# Nanobody substitutions against a DUF2960 protein

A binder at this site has to cover greasy side chains while accommodating the charged groups among them. The target, a DUF2960 domain-containing protein from Photobacterium damselae, presents helices, a strand and loops where leucines and tyrosines lie beside acids and an arginine.

Target sequence: MAQFQFFYKPDTLRKEITYLDPANEDFAQLKEQLLDRGYVASPYQIHAETESDALIKFRLVHKEYK

Starting nanobody: QVQLQESGGGLVQAGGSLRLSCAAAGRTSSLESVGWFRQAPGKEREFVGTMLLDNDFTYYADSVKGRFIISRDNAKNTVYLQMNSLKPEDTAVYYCAASDTPAFPGLNWDYWGQGTQVTVSS

Predicted complex (target, then binder):
């Protein structure tokens, strides 16, 4: 079971999402790269066994990204 | 829609250097990151490093920091992995990977090459 911190771009015609492992020692550094590109952190931390399951769970809670 | 082709692998003595290339073809304008991974026999695939293409930000696994350098050709869709001070432990099949989003260790890589063998002898 892994944790996924999702990030999304709220202000484009395309819904763009990505994620980081919040347990990564360099999480803050990597997060800053995403924030600099207009991504915002999702308020939901997702727990899943795989990336595919994590994406499914994330999309269920964030049907309309901004 | 993106095809990746690694090249430059081979046999090299410990302490030596080798440069791998990753050529990208297809719908490459949407790519935001290119990364390198490796897999030794009987081991799980291991993250090596990544480059974000819009600002050339690089990030490396601790095991290769200071020895490996990711760079790219400004005129071509080619990313390089310069491997210096090679050790027998670096022996693996090396894969390049790419993503339409900023991508980092572990997960979230959409496109993969076929791999190139690097063997470091003592």
């Amino acid at each position: 079971m892994a944790q996924f911190q999702f990030f999304y771009k709220p202000d484009t015609l395309r819904k763009e999402i990505t994620y980081l492992d919040p347990a990564n020692e360099d999480f803050a550094q990597l997060k800053e790269q995403l924030l600099d590109r207009g991504y915002v952190a999702s308020p939901y931390q997702i727990h899943a066994e795989t990336e595919s399951d994590a994406l499914i769970k994330f999309r269920l809670v964030h049907k309309e990204y901004k | 829609q993106v095809q990746l082709q690694e090249s430059g692998g081979g046999l090299v003595q410990a302490g030596g250097s080798l440069r791998l290339s990753c050529a990208a073809a297809g719908r490459t304008s949407s790519l935001e990151s290119v990364g390198w991974f490796r897999q030794a026999p009987g081991k799980e695939r291991e993250f090596v490093g990544t480059m974000l293409l819009d600002n050339d930000f690089t990030y490396y696994a601790d095991s290769v920091k200071g020895r490996f350098i990711i760079s790219r050709d400004n005129a071509k869709n080619t990313v390089y992995l310069q491997m210096n001070s090679l050790k027998p432990e670096d022996t693996a099949v090396y894969y390049c990977a790419a993503s339409d989003t900023p991508a980092f260790p572990g997960l979230n890589w959409d496109y993969w090459g076929q791999g190139t063998q690097v063997t470091v002898s003592s």

Structures and outcomes are computed, not measured, and reflect how a predictive model rates each variant's interface. Numbering runs sequentially along each chain, without an antibody scheme. Substitutions are always in the binder, and the residues they contact belong to the target. Each mutant is built on and compared with the current lead, initially the starting nanobody.

## 1. L to Q at position 52, F to L at position 104

The CDR2 leucine lies against target Q33 and R37, and the CDR3 phenylalanine against L20, L30 and L34. The mutant ranks worse. Its placement is uncertain, and reduced nonpolar contact at either position could be responsible.

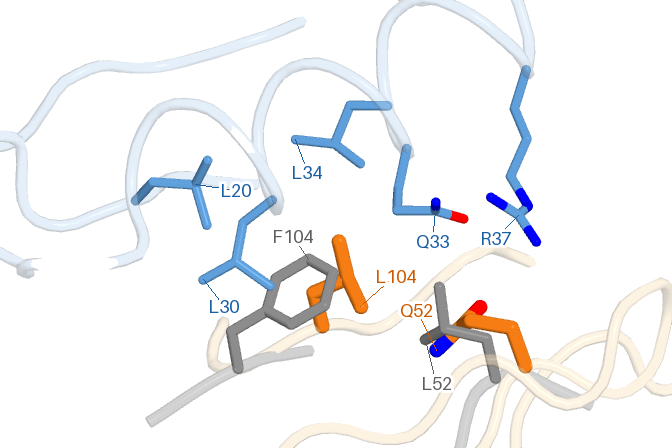
L to Q at 52 and F to L at 104 near target L20, L30, Q33, L34 and R37, with old side chains gray, new ones orange and target residues blue. These views use one predicted model apiece and draw its polar contacts as dashes; a bond that most other predictions lack is treated as absent in the text.

## 2. Y to F at position 59

This CDR2 tyrosine hydrogen-bonds to target D26 and rests on D26 and L30. The substitution is predicted to be neutral and is not kept. The binder docks differently, with the phenylalanine on Q33, L34 and R37, so the tie says little about the hydroxyl's value in the original pose.

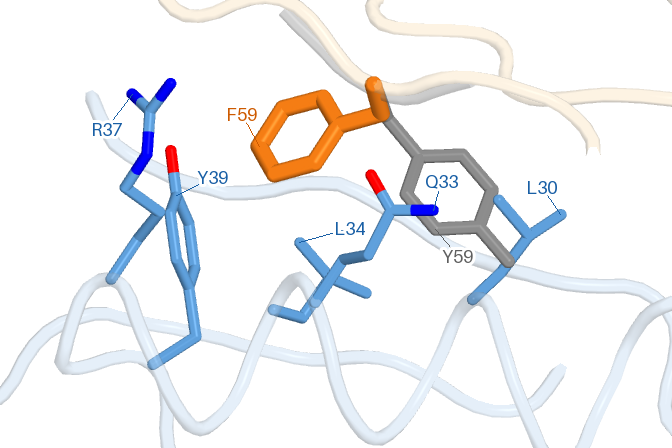
Y to F at 59 near target Q33, L34 and R37, with the old binder overlaid on the new pose.

## 3. F to W at position 57, Y to D at position 59

The phenylalanine covers target Q29, L30 and Q33, next to the tyrosine on D26 and L30. This pair scores far below the current lead. No reliable pose emerges. Tryptophan may crowd the helix, or aspartate may repel D26.

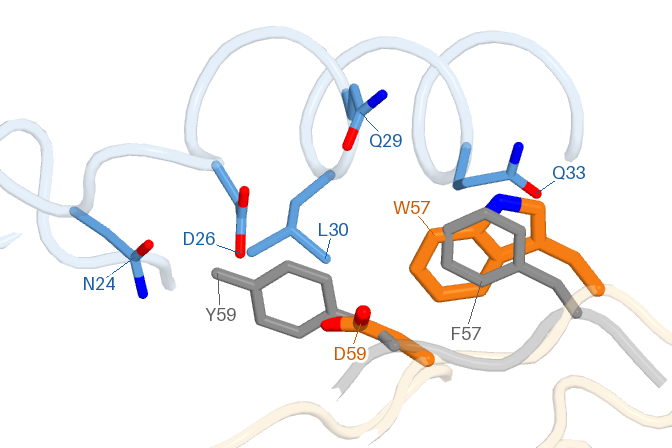
F to W at 57 and Y to D at 59 near target D26, Q29, L30 and Q33.

## 4. T to K at position 101

This CDR3 threonine only grazes target I17, T18 and Y39. The mutant ranks about level, and threonine stays. Lysine leans on I17 while binder F57 loses contact with L30, perhaps an even trade.

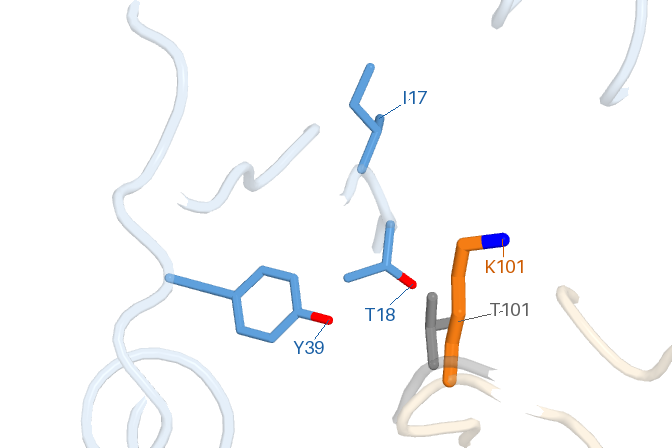
T to K at 101 near target I17, T18 and Y39.

## 5. T to G at position 101, L to F at position 107

The threonine makes the same light contacts, and the CDR3 leucine rests on target Y19. The pair is predicted to be neutral and is set aside. Glycine has no steady partner, phenylalanine reaches T18, Y19 and L55, and binder P102 picks up R37. These extra contacts bring no evident net benefit.

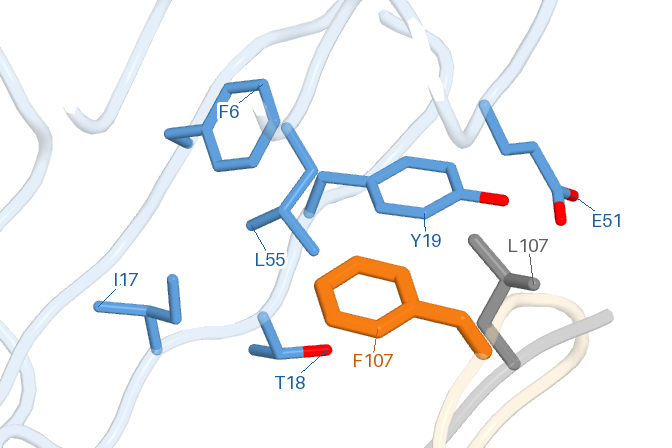
L to F at 107 near target T18, Y19 and L55, with the old binder overlaid on the new pose.

## 6. D to F at position 54, A to L at position 103

The CDR2 aspartate forms a salt bridge with target R37, while the CDR3 alanine has no steady contact. The mutant ranks better and becomes the current lead.

Phenylalanine lies on D36 and R37, leucine meets Y19, and binder E32 takes over the salt bridge. Binder L52 and N55 lose their R37 contacts, and binder L107 exchanges Y19 packing for a backbone hydrogen bond to E51. Burying more surface while keeping the arginine paired plausibly helps, though neither substitution can be credited alone.

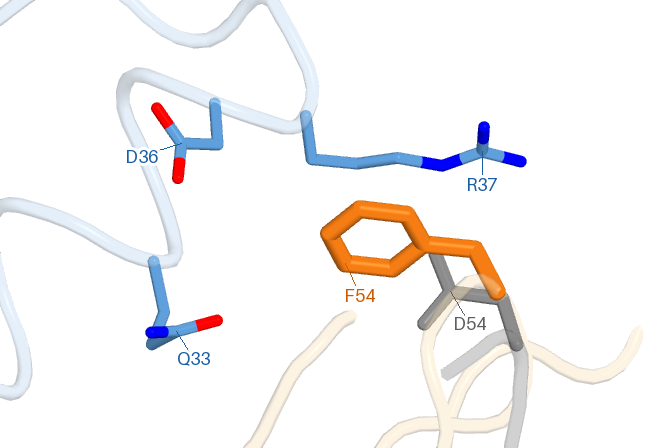
D to F at 54 near target Q33, D36 and R37.

## 7. S to D at position 30, N to E at position 108

The CDR1 serine has no consistent partner. The CDR3 asparagine touches target L55 and makes a backbone hydrogen bond to E51. Together the substitutions are predicted to be strongly deleterious. The model cannot place the binder confidently. Added negative charge near an acid-rich surface is a possible cause, but the two effects cannot be separated.

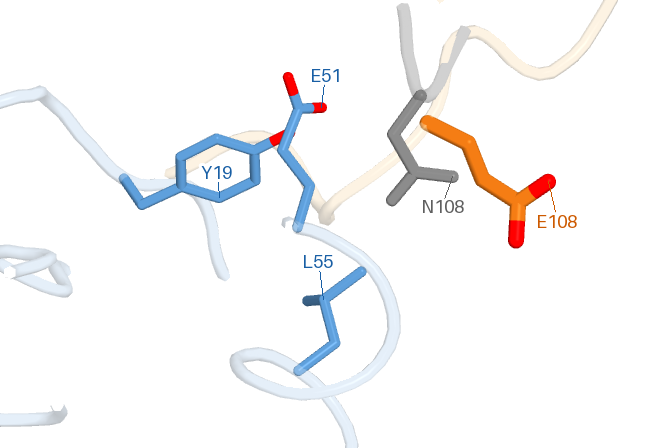
N to E at 108 near target Y19, E51 and L55, with the mutant overlaid on the earlier pose.

## 8. P to N at position 105

This CDR3 proline makes no steady target contact. The mutant scores above the current lead and replaces it. Asparagine merely brushes target N24, which hardly explains the gain. Removing proline's backbone constraint may let the loop settle more comfortably.

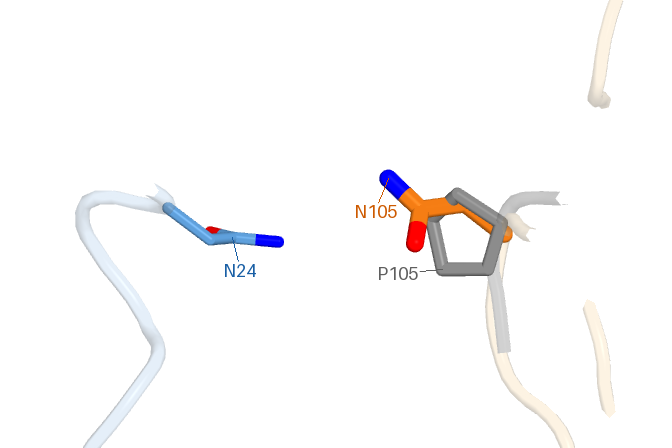
P to N at 105 near target N24.

## 9. L to K at position 103

The leucine sits against target Y19. The mutant ranks far worse. The pose shifts, leaving lysine only skimming T18 and Y19, which suggests that this ring is better served by a nonpolar neighbor than a charged one.

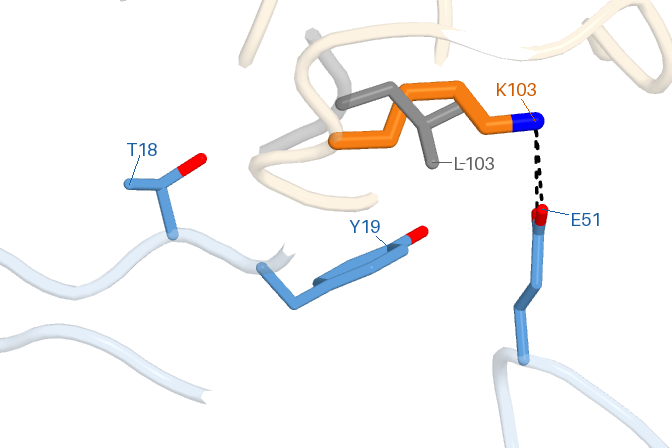
L to K at 103 near target T18, Y19 and E51, with the old binder overlaid on the new pose.

## 10. P to E at position 102

This CDR3 proline nestles against target L34 and Y39, and its backbone hydrogen-bonds to T18. The mutant scores far below the current lead. It has no dependable pose. Glutamate probably puts charge in a nonpolar spot and removes rigidity that positions the backbone.

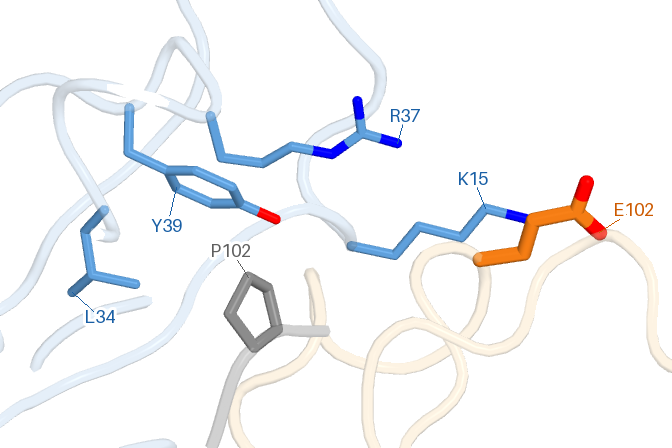
P to E at 102 near target L34, R37 and Y39, with the mutant overlaid on the earlier pose.

## 11. L to Y at position 52

The leucine now contacts target Q33. The substitution is predicted to be strongly deleterious. Docking becomes uncertain, possibly because a long, rigid ring cannot fit against the helix here.

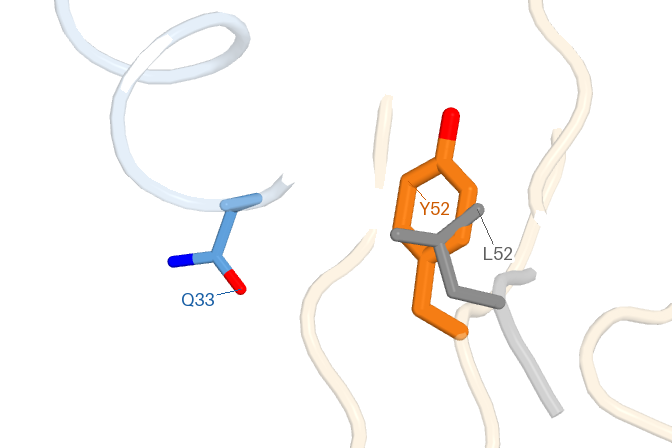
L to Y at 52 near target Q33.

## 12. Y to E at position 59

In the current lead, the tyrosine hydrogen-bonds to target N24 and D26 and lies on D26 and L30. The mutant ranks far worse. No trustworthy pose is found. Glutamate would give up the ring's packing and bring like charge toward D26.

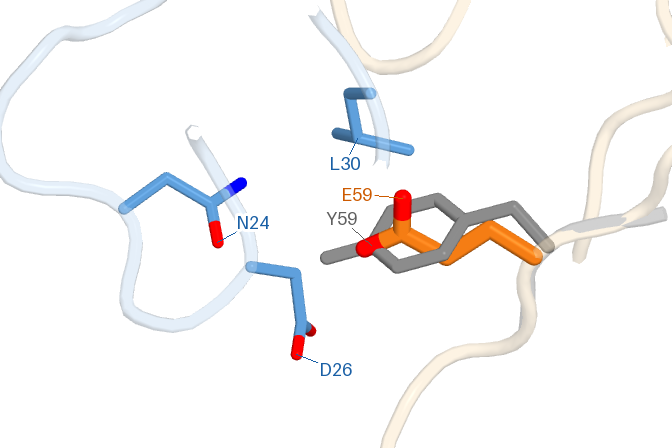
Y to E at 59 near target N24, D26 and L30, with the mutant overlaid on the earlier pose.

## 13. Y to K at position 59

The same tyrosine, spanning target N24, D26 and L30, is exchanged for a base. The mutant scores far below the current lead. Lysine keeps only the L30 contact and does not pair with D26. Since both charges fare poorly and phenylalanine ties in another pose, the aromatic ring seems to be what matters.

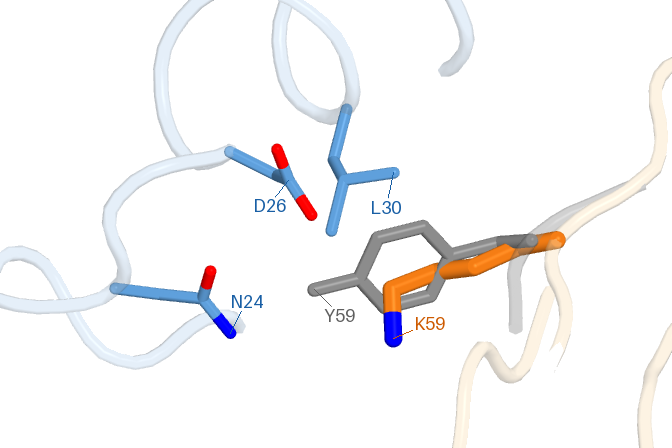
Y to K at 59 near target N24, D26 and L30.

## 14. F to P at position 54, N to Q at position 55

The phenylalanine covers target D36 and R37, and the asparagine hydrogen-bonds to Q33. The pair is predicted to be strongly deleterious. Proline scarcely reaches R37, and glutamine bonds to R37 instead of Q33. Binder L52, L53 and P102 also gain R37 contacts, but the L52 contact with Q33, L103 with Y19 and L107 with E51 disappear. Reshaping CDR2 apparently unsettles CDR3 too.

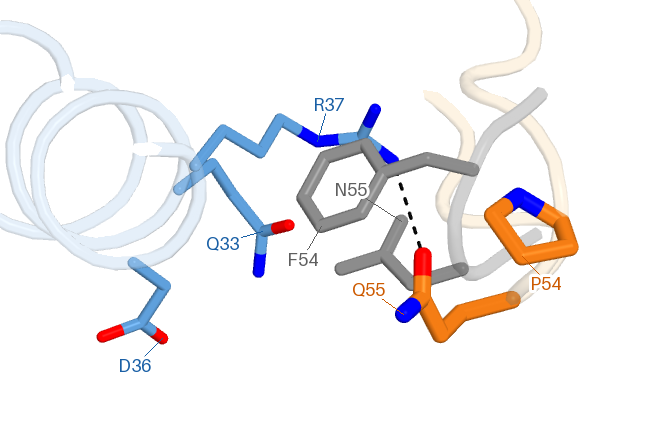
F to P at 54 and N to Q at 55 near target Q33, D36 and R37.

## 15. P to K at position 102, N to Y at position 108

The proline contacts target T18, L34 and Y39, and the asparagine E51 and L55. This mutant ranks far worse. Its pose is unresolved. Losing proline could suffice, given the glutamate result at 102, so tyrosine at 108 cannot be judged separately.

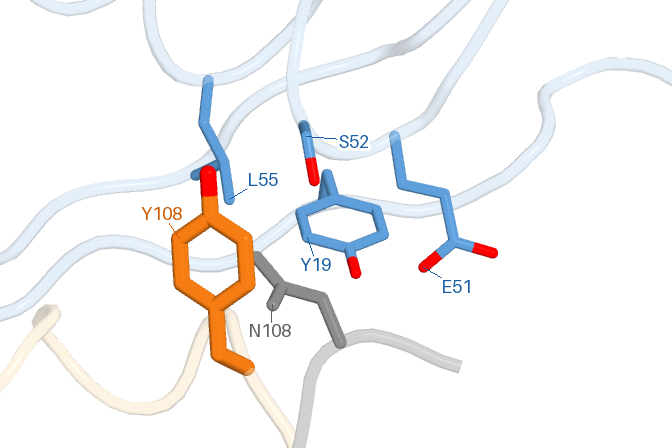
N to Y at 108 near target Y19, E51, S52 and L55, with the mutant overlaid on the earlier pose.

## 16. N to L at position 105, L to Y at position 107

The asparagine brushes target N24, and the leucine's backbone bonds to E51. The mutant scores below the current lead. Both contacts persist and binder F104 gains Q33, but binder Y59 loses its hydrogen bond to N24. That loss may contribute, though it cannot be assigned to either substitution.

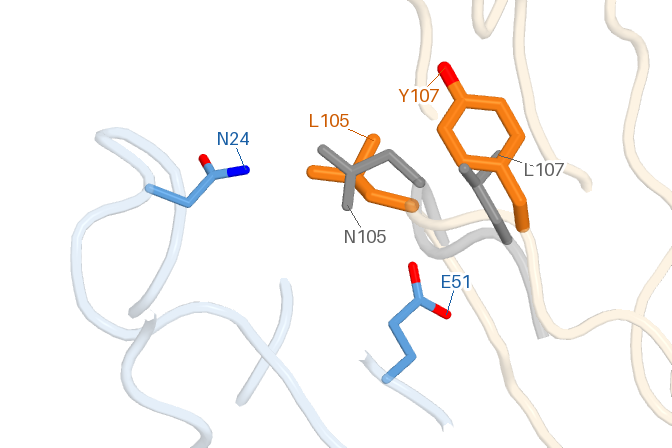
N to L at 105 and L to Y at 107 near target N24 and E51.

## 17. L to A at position 107

The leucine holds target E51 through a backbone hydrogen bond. Shortening it is predicted to be neutral, and leucine is retained. Alanine makes the same bond, suggesting that the main chain does most of the work here.

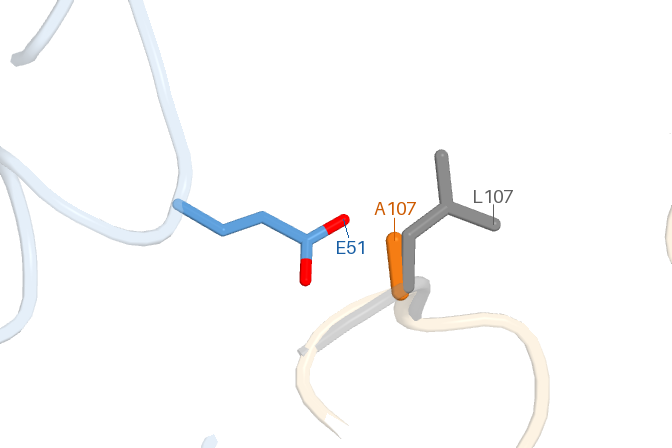
L to A at 107 near target E51.

## 18. F to Y at position 54, T to H at position 101

The phenylalanine lies on target D36 and R37, while the threonine lightly touches E16, I17, T18 and Y39. The mutant ranks far worse. Tyrosine keeps only R37, histidine rests on E16, and binder L103 leaves Y19. Either larger side chain might disturb the packing.

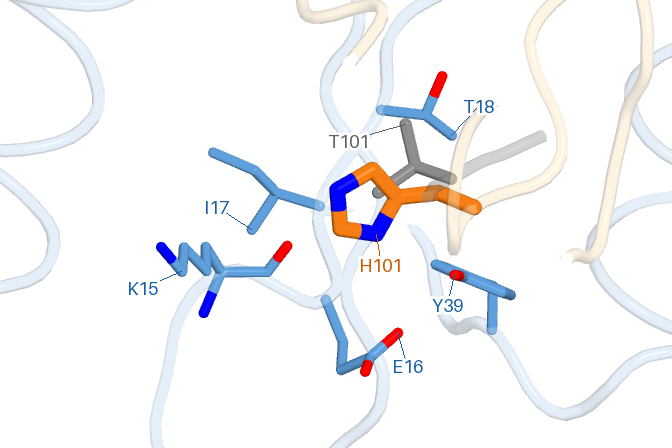
T to H at 101 near target E16, I17, T18 and Y39.

## 19. N to E at position 108, W to Y at position 109

The asparagine touches target L55 and bonds through its backbone to E51, while the tryptophan has no steady contact. The pair is predicted to be beneficial and is carried forward.

Glutamate packs against Y19, E51, S52 and L55, makes backbone hydrogen bonds to Y19 and E51, and hydrogen-bonds to S52. Binder T101 settles onto E16 and I17, bonding to the I17 backbone. These gains seem to outweigh the like charge of E51. Tyrosine has no steady contact but could reshape the loop. Because the same glutamate fares badly in mutant 7, with a different partner substitution and parent, its value may depend on context.

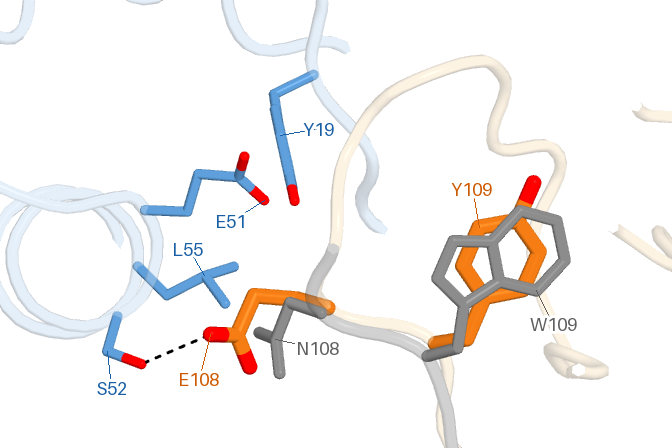
N to E at 108 and W to Y at 109 near target Y19, E51, S52 and L55.

## What the predictions favor

The best design combines mutants 6, 8 and 19, carrying binder F54, L103, N105, E108 and Y109. It ranks far better than the start, although its predicted interface is only moderately confident.

Final nanobody: QVQLQESGGGLVQAGGSLRLSCAAAGRTSSLESVGWFRQAPGKEREFVGTMLLFNDFTYYADSVKGRFIISRDNAKNTVYLQMNSLKPEDTAVYYCAASDTPLFNGLEYDYWGQGTQVTVSS

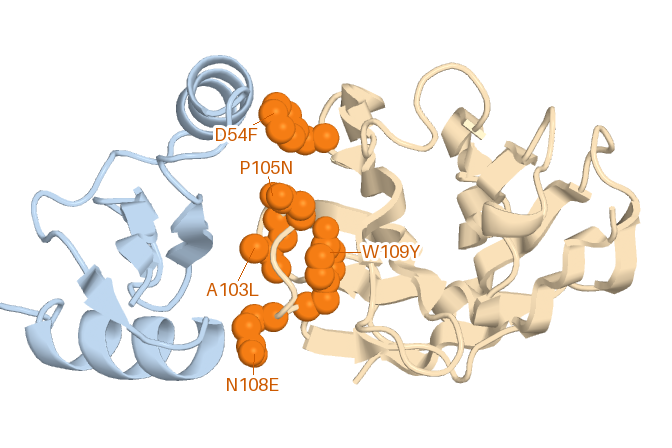
The final complex, with the target pale blue, the binder pale orange and side chains that differ from the start as orange spheres.

The predictions favor a nonpolar core with polar contacts around it. Binder F57, Y59, P102 and F104 cover target L20, L30, L34 and Y39. The evidence is clearest for an aromatic ring at 59 and proline at 102, since 57 and 104 change only in pairs. A compact leucine at 52 suits target Q33, and leucine at 103 suits Y19. Phenylalanine at 54 lies on R37, with binder E32 supplying the countercharge.

Around this core, binder N55 bonds to Q33, and the backbone at 107 and 108 holds E51. Position 107 tolerates alanine, asparagine is preferred to proline at 105, and glutamate at 108 is favored alongside tyrosine at 109. The predictions argue against charge at 59, 102 or 103 and a bulky ring at 52, and for caution with changes that pull CDR3 away from target Y19.